The target is the J domain-containing protein from Nitrospina, which may be one domain of a longer chain: MFDKLFDWMKKNEPSKEAPPETAELTPEAKQALIKNWYATLGVPEGSDLGTCRRAWKQLLAKYHKDLISEDDDAQQEASRMTQRINEAYRGLQDELF
The starting binder, an 87-residue minibinder, was the first baseline: SSREEAIKLAKKALEKAEKEGKKREADYLKAVVKLLENGGDKEKVAEEDPEIKEIMIKNPNFENHKFLIVEMPVEDAIKLLKDLLND

Structure prediction before any mutation:
Amino acid sequence: MFDKLFDWMKKNEPSKEAPPETAELTPEAKQALIKNWYATLGVPEGSDLGTCRRAWKQLLAKYHKDLISEDDDAQQEASRMTQRINEAYRGLQDELF
Amino acid sequence: SSREEAIKLAKKALEKAEKEGKKREADYLKAVVKLLENGGDKEKVAEEDPEIKEIMIKNPNFENHKFLIVEMPVEDAIKLLKDLLND
Repeated sequence: MFDKLFDWMKKNEPSKEAPPETAELTPEAKQALIKNWYATLGVPEGSDLGTCRRAWKQLLAKYHKDLISEDDDAQQEASRMTQRINEAYRGLQDELF
Repeated sequence: SSREEAIKLAKKALEKAEKEGKKREADYLKAVVKLLENGGDKEKVAEEDPEIKEIMIKNPNFENHKFLIVEMPVEDAIKLLKDLLND
């Protein structure tokens, strides 16, 4: 029984985020996405999680100063790049590990 | 402890950023210090410190784990904090 006074929706508001592209992908499209994740991290396809994690940390360290820079252009570029590398690492984690 | 070392370095980096007028870095480091002191508990810190809550809401680096010194192993966080101090 749910009490209508509780807005579970407020506590866990539905994200307007689109579903991950992998939700209903063909096997070929999923393979291409996985290949792209490895390429984004700069590691060979089939690299183990430890290799992927080390590459991911190295890329984050590369951008960490720009993420907090007073230079808005540098900050925005670093934000875009770290979003890409985070998506690649999380995608590989979720799909393969 | 390594967490105590990370807190000490974050406070030093904060002082440096404030002296240099680096407001975005200083605001970020205020949040980092508070989070490290509270074991990374974002909800507790936001409840107890409205200034830090505002910083975390306005700074996308605290959403989606894009750049989170407090979310990495403390040894890696120490390296990044030392790098900030050496700039």
Every structure and every change in affinity described here was computed; nothing was measured in an assay.

Trial 1 tested the mutation L84M, on helix 6 of the binder. It was expected to reduce affinity, so the starting design remained the baseline. In that design, L84 rested against the target's H64 and I68, a small greasy contact beside a histidine. With M84 the model gave no placement that could be trusted, so its new contacts cannot be described. Methionine is also hydrophobic, but it is longer and more flexible than leucine, and it may have filled this spot less firmly.

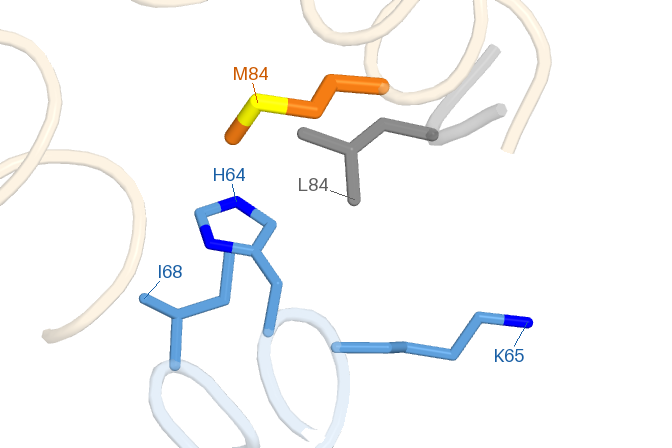
Close-up of L84M, with the old side chain in gray, the new one in orange and the target's H64, K65 and I68 in blue. Throughout, dashed lines are the polar contacts of just the one model drawn; a bond that most other predictions lack is treated as absent in the text.

Trial 2 moved to helix 5 of the binder with the mutation F67Y. It was expected to leave affinity about where it was, and the baseline did not change. F67 had been in contact with the target's H64 and L67. The binder shifted in the new model, and Y67 lay instead against the target's W56 and N86, with a hydrogen bond to the target's R90. Tyrosine keeps the aromatic ring and adds a hydroxyl, so the new polar contact may have roughly paid for the contacts given up.

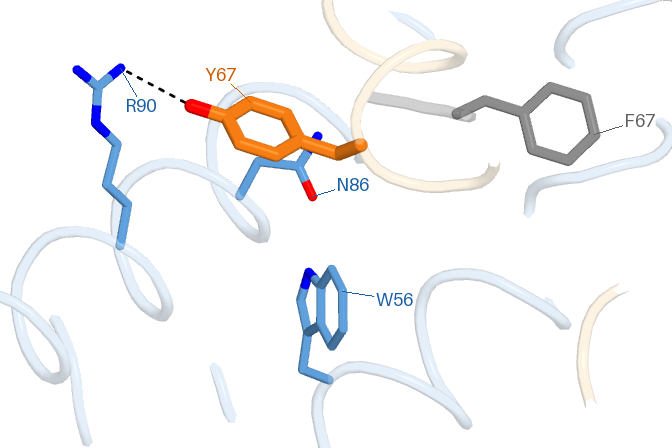
Close-up of F67Y, with the old binder laid onto the new pose and the target's W56, N86 and R90 drawn.

Trial 3 combined two mutations, R24Y on helix 2 and F67A on helix 5. Together they were expected to reduce affinity, and the baseline stayed as it was. R24 had been a busy residue: it touched the target's I68 and Q75, its side chain bonded to the backbone of S69, its own backbone bonded to E70, and its charge paired with D72. F67 had supplied the aromatic contact with H64 and L67. Neither replacement was placed reliably. Tyrosine cannot form the salt bridge and alanine has no ring, so both changes removed something plausible, but the trial cannot say which mattered more.

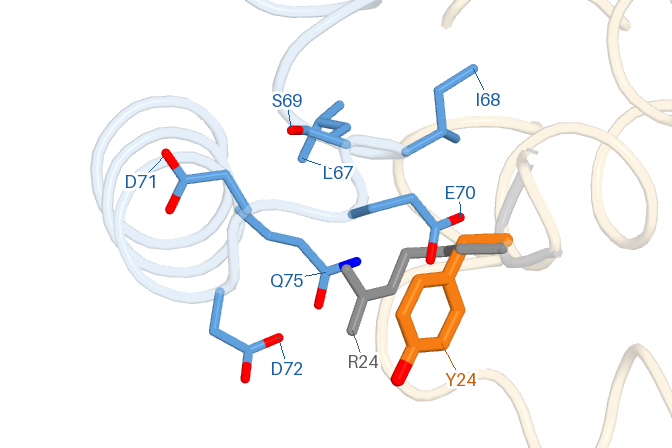
Close-up of R24Y, with the target's L67, I68, S69, E70, D71, D72 and Q75 drawn.

Trial 4 paired E25A on helix 2 with H65F on helix 5. The pair was expected to enhance affinity, and both mutations were carried into a new baseline. E25 had lain against the target's I68; A25 kept that contact, and its backbone gained a hydrogen bond to E70. H65 had made no lasting contact with the target, whereas F65 reached I68. The binder shifted slightly, L84 picked up the target's K65, and N61 lost its contact with L67. A nonpolar residue at each position may suit the neighborhood of I68 better than a charged or polar one, though the two effects were not separated.

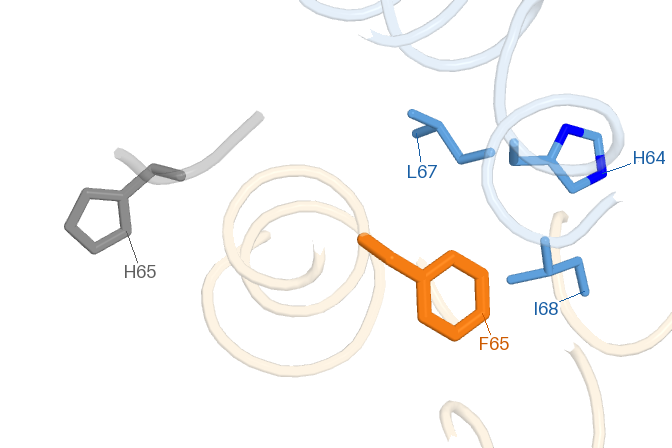
Close-up of H65F, with the old binder laid onto the new pose and the target's H64, L67 and I68 drawn.

Trial 5 introduced R24N and F65M together. They were expected to reduce affinity, so the baseline kept R24 and F65. N24 held on to much of the old pattern: its side chain still bonded to the backbone of the target's S69, its backbone still bonded to E70, and it still touched I68. What disappeared was the salt bridge with D72 and the contact with Q75. M65 stayed on I68 and added L67, while L84 lost K65. Asparagine is shorter than arginine and uncharged, so the missing charge pair is a reasonable suspect, but the change at position 65 could have contributed too.

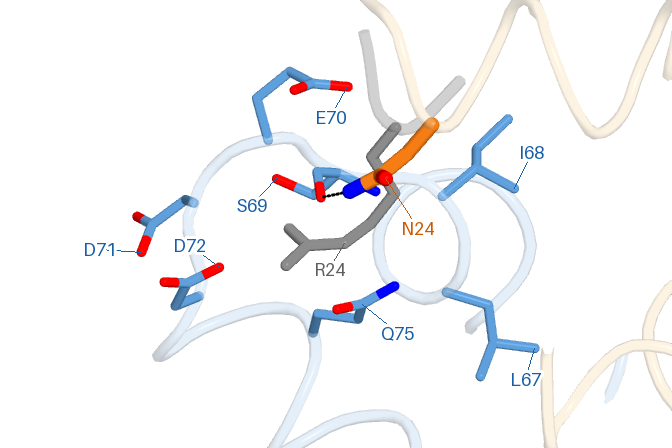
Close-up of R24N, with the target's L67, I68, S69, E70, D71, D72 and Q75 drawn.

Trial 6 carried K23E on helix 2 and L84I on helix 6. No real change in affinity was expected, and neither mutation was adopted. K23 had met the target only through a backbone hydrogen bond to E70, and E23 made the same bond, as a backbone contact can when the side chain is swapped. I84 kept the target's H64 and I68 but let go of K65. Isoleucine is as large and as greasy as leucine, which may be why the exchange cost so little.

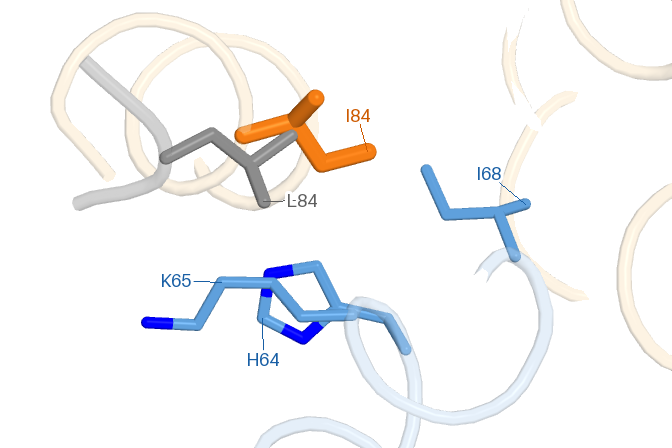
Close-up of L84I, with the target's H64, K65 and I68 drawn.

Trial 7 made a single mutation, K42E, on helix 3 of the binder. It was expected to enhance affinity by a large margin, and E42 joined E25A and H65F in the baseline. The contacts do not explain this directly, because neither K42 nor E42 held a lasting contact with the target. The visible gains were elsewhere: the side chain of N61 now bonded to the backbone of the target's L67 and Q75, and N61 touched L67 again. The target's first helix carries several lysines, including K11, so replacing a positive charge with a negative one may have eased repulsion at longer range.

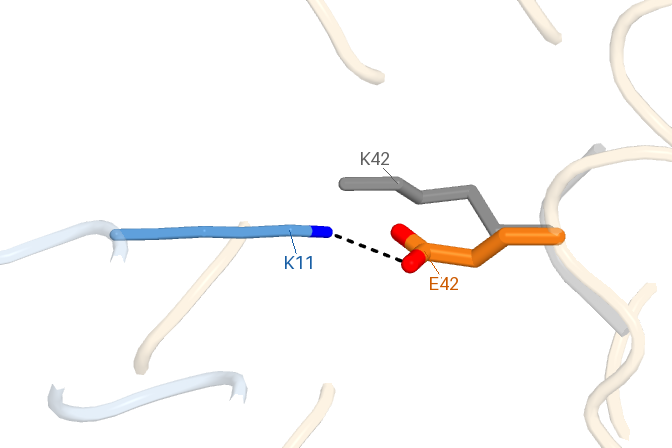
Close-up of K42E, with the old binder laid onto the new pose and the target's K11 drawn.

Trial 8 tried F65M and F67Y together on helix 5. A large drop in affinity was expected, and both phenylalanines stayed in the baseline. F65 had been sitting on the target's I68, and M65 moved to L67. F67, which in this baseline lay among W56, K57 and L60, became a tyrosine touching W56, N86 and R90. N61 lost its bond to the backbone of L67, A25 lost its backbone bond to E70, and R24 lost a bond to Q75. F67Y alone had been neutral in the starting design, but the surroundings had since changed, so the loss cannot be pinned on either mutation.

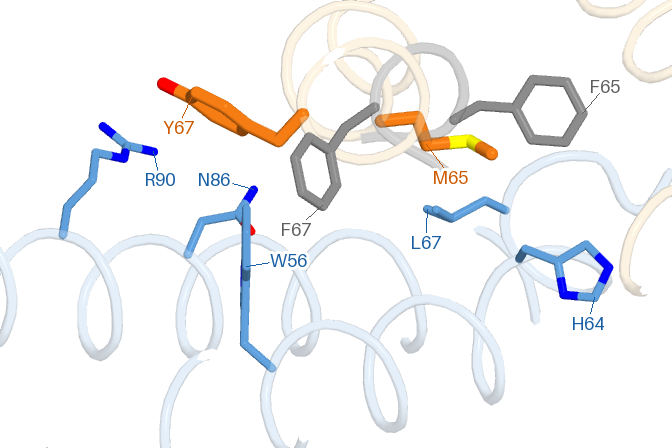
Close-up of F67Y and F65M, with the old binder laid onto the new pose and the target's W56, H64, L67, N86 and R90 drawn.

Trial 9 combined K12L on helix 1 with N64V on helix 5. The pair was expected to enhance affinity, and both mutations entered the baseline. Position 12 made no lasting contact with the target before or after. N64 had touched the target's L60 and L67 and formed hydrogen bonds to T82 and N86. V64 gave up those bonds but kept L60 and L67 and added contact with T82. Between two leucines, a compact nonpolar side chain may be worth more than polar bonds, although K12L may also have played a part.

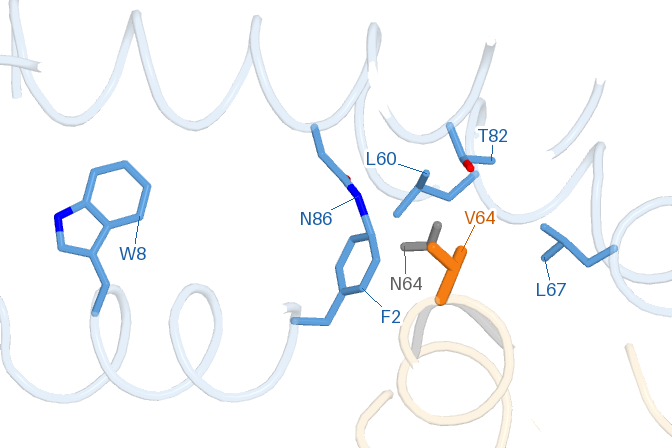
Close-up of N64V, with the target's F2, W8, L60, L67, T82 and N86 drawn.

Trial 10 changed two residues of helix 5, N61S and L68E. They were expected to reduce affinity greatly, and the baseline was kept. N61 had bonded to the backbone of the target's L67 and Q75 and to S79; S61 made only slight contact with L60 and L67. L68 had been nestled among L60, A61 and H64, while E68 left them for a glancing touch on R53. The binder shifted, and V64 and F65 lost contacts as well. A charged side chain is a poor match for a greasy pocket, and serine is shorter than asparagine, so either change could have hurt.

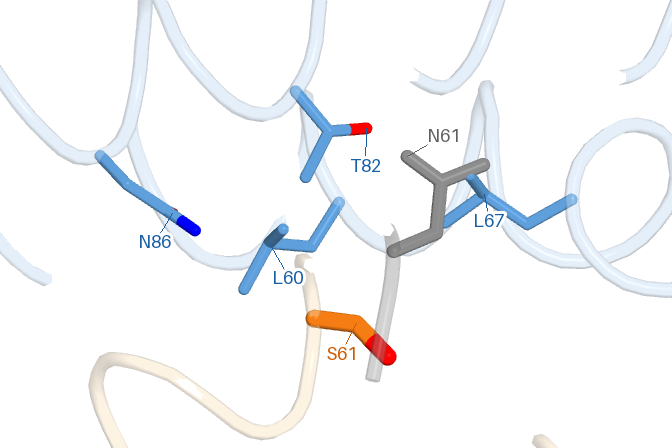
Close-up of N61S, with the old binder laid onto the new pose and the target's L60, L67, T82 and N86 drawn.

Trial 11 returned to helix 3 with E42R alone. A large loss of affinity was expected, and E42 stayed. Again the residue itself made no lasting contact in either form. The one recorded change was at N61, which lost its bond to the backbone of the target's Q75. Restoring a positive charge here undid a favorable change, which fits the idea that charge at this position acts at a distance, though the contacts alone do not prove it.

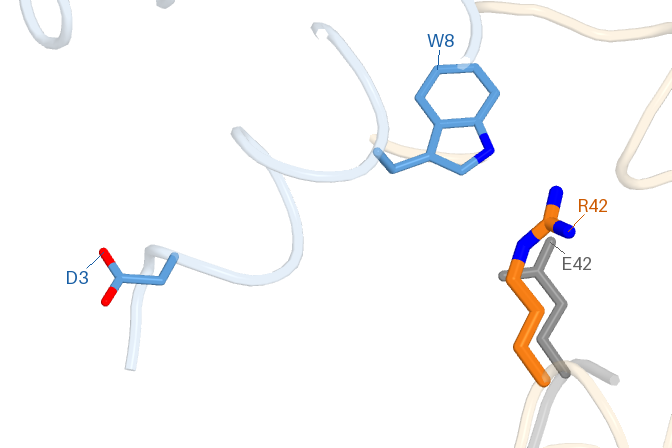
Close-up of E42R, with the target's D3 and W8 drawn.

Trial 12 joined Y28F on helix 2 to L80Y on helix 6. Affinity was expected to fall sharply, and the baseline was unchanged. Y28 had touched the target's I68 and bonded to Q75; F28 kept I68 but, without a hydroxyl, lost the bond. L80 had rested on A61 and H64; Y80 stayed with H64, gaining a hydrogen bond there, but left A61. The binder moved, and N61 lost its bonds to the backbone of L67 and Q75. Tyrosine's greater bulk may not fit where leucine did, but the two mutations were not tested apart.

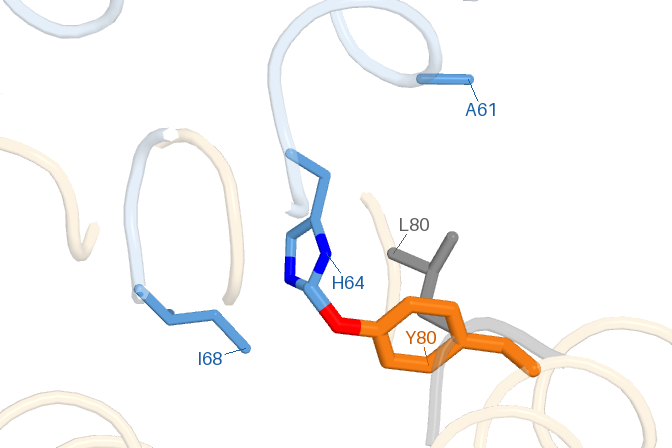
Close-up of L80Y, with the target's A61, H64 and I68 drawn.

Trial 13 tested L68V by itself. It was expected to reduce affinity, and L68 was retained. The leucine had sat firmly against the target's L60, A61 and H64; the valine made only faint contact with L60, H64, L67 and T82. Nearby, N61 exchanged its bonds to the backbone of L67 and Q75 for one to the side chain of Q75. Valine is just as nonpolar but smaller, so it probably left this pocket underfilled.

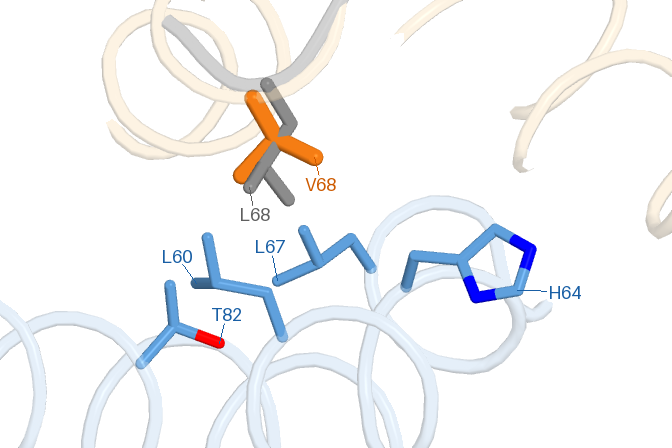
Close-up of L68V, with the old binder laid onto the new pose and the target's L60, H64, L67 and T82 drawn.

Trial 14 made the single mutation V64I. It was expected to reduce affinity greatly, so V64 stayed in the baseline. I64 still touched the target's L67 and T82 but no longer L60, and N61 lost its bonds to the backbone of L67 and Q75. Isoleucine is only slightly larger than valine and equally greasy, which suggests that space is tight here and that the extra bulk disturbed its neighbor.

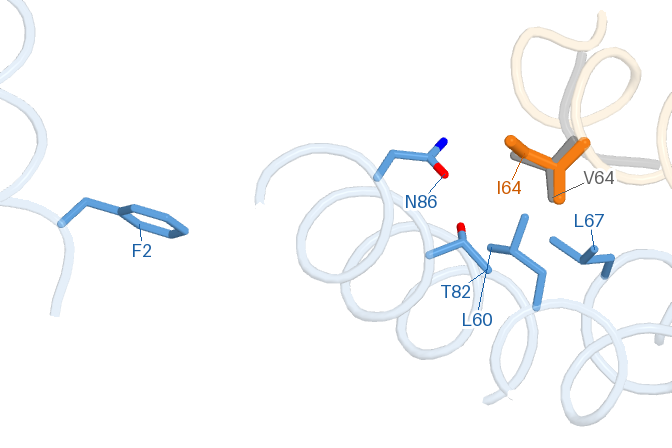
Close-up of V64I, with the target's F2, L60, L67, T82 and N86 drawn.

Trial 15 put N61Y and L80Q together. A large loss of affinity was expected, and neither was kept. Y61 lay against the target's L67 and I68 but made none of the hydrogen bonds that N61 had made to L67, Q75 and S79. Q80 only grazed H64 and lost A61. The binder shifted, bringing E42, M56 and I57 toward the target's L5 and W8, while A25 and Y28 lost their bonds to E70 and Q75. A bulky ring replaced a small polar group and a polar group replaced a greasy one; both look unfavorable, but their shares are unknown.

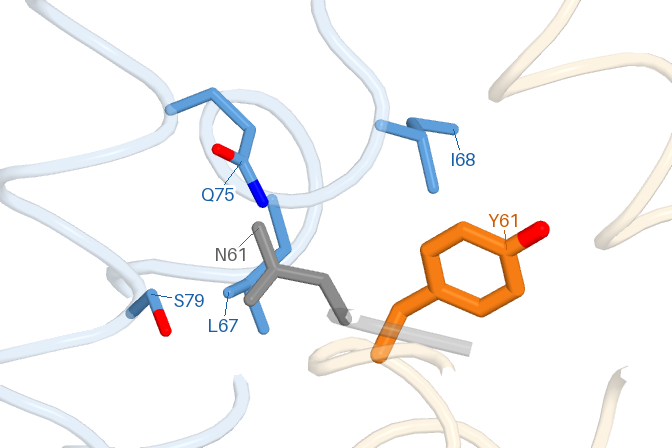
Close-up of N61Y, with the target's L67, I68, Q75 and S79 drawn.

Trial 16 combined E42F with L80F. It was expected to reduce affinity greatly, and the baseline stood. F42 did find partners, the target's K4, L5 and W8, and neighboring binder residues also moved onto W8. F80 kept H64 and took up K65 but lost A61. Meanwhile A25, Y28 and N61 lost hydrogen bonds to E70, Q75 and the backbone of Q75. New aromatic contacts near W8 apparently did not make up for the disturbance elsewhere, though the loss cannot be assigned to one mutation.

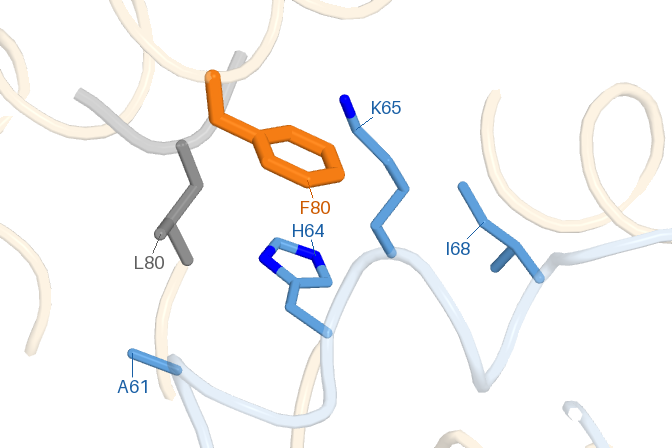
Close-up of L80F, with the target's A61, H64, K65 and I68 drawn.

The best design overall was the baseline set in trial 9, carrying K12L, E25A, K42E, N64V and H65F, with a predicted affinity far above that of the starting binder: SSREEAIKLAKLALEKAEKEGKKRAADYLKAVVKLLENGGDEEKVAEEDPEIKEIMIKNPNFEVFKFLIVEMPVEDAIKLLKDLLND

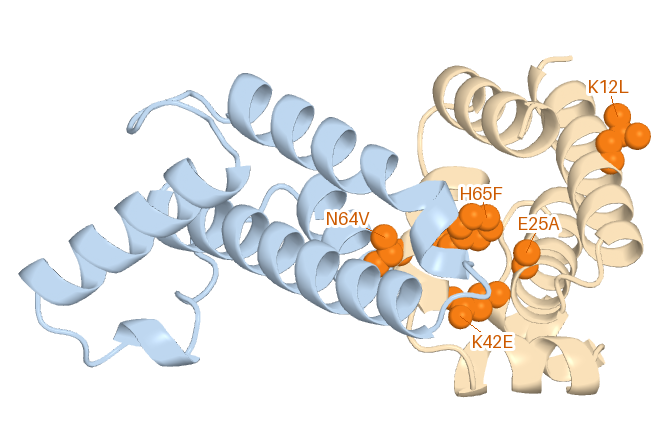
The whole final complex, with the target in pale blue, the binder in pale orange and the side chains that differ from the start shown as orange spheres.

For this target, the predictions favor a greasy core on the binder's helices 5 and 6, framed by polar and charged contacts. L68 should stay leucine: valine alone was predicted to weaken binding, and glutamate did badly in company. Position 64 favors a compact nonpolar residue; valine did well alongside K12L, while isoleucine alone was costly. L80 looks best as leucine, since tyrosine, glutamine and phenylalanine all fell short, each with a partner mutation. At position 84, leucine or isoleucine seems acceptable and methionine less so. Phenylalanine is the safer choice at 65 and 67, although tyrosine at 67 was neutral in the starting design.

Around that core, N61 is worth keeping for its hydrogen bonds to the target's L67, Q75 and S79, and R24 for its link to S69 and its salt bridge with D72. Y28 adds a bond to Q75. The evidence for these three comes only from paired mutations. A25 suits the surface near I68 and E70, but its benefit was never separated from that of F65. D83 and D87 pair with the target's K65; they were never varied, so keeping them is a cautious default. At position 42, away from the main contacts, a negative charge is favored and a positive one should be avoided. The other things to avoid are charge in the greasy pocket, added bulk at position 64, and changes that cost N61 its hydrogen bonds.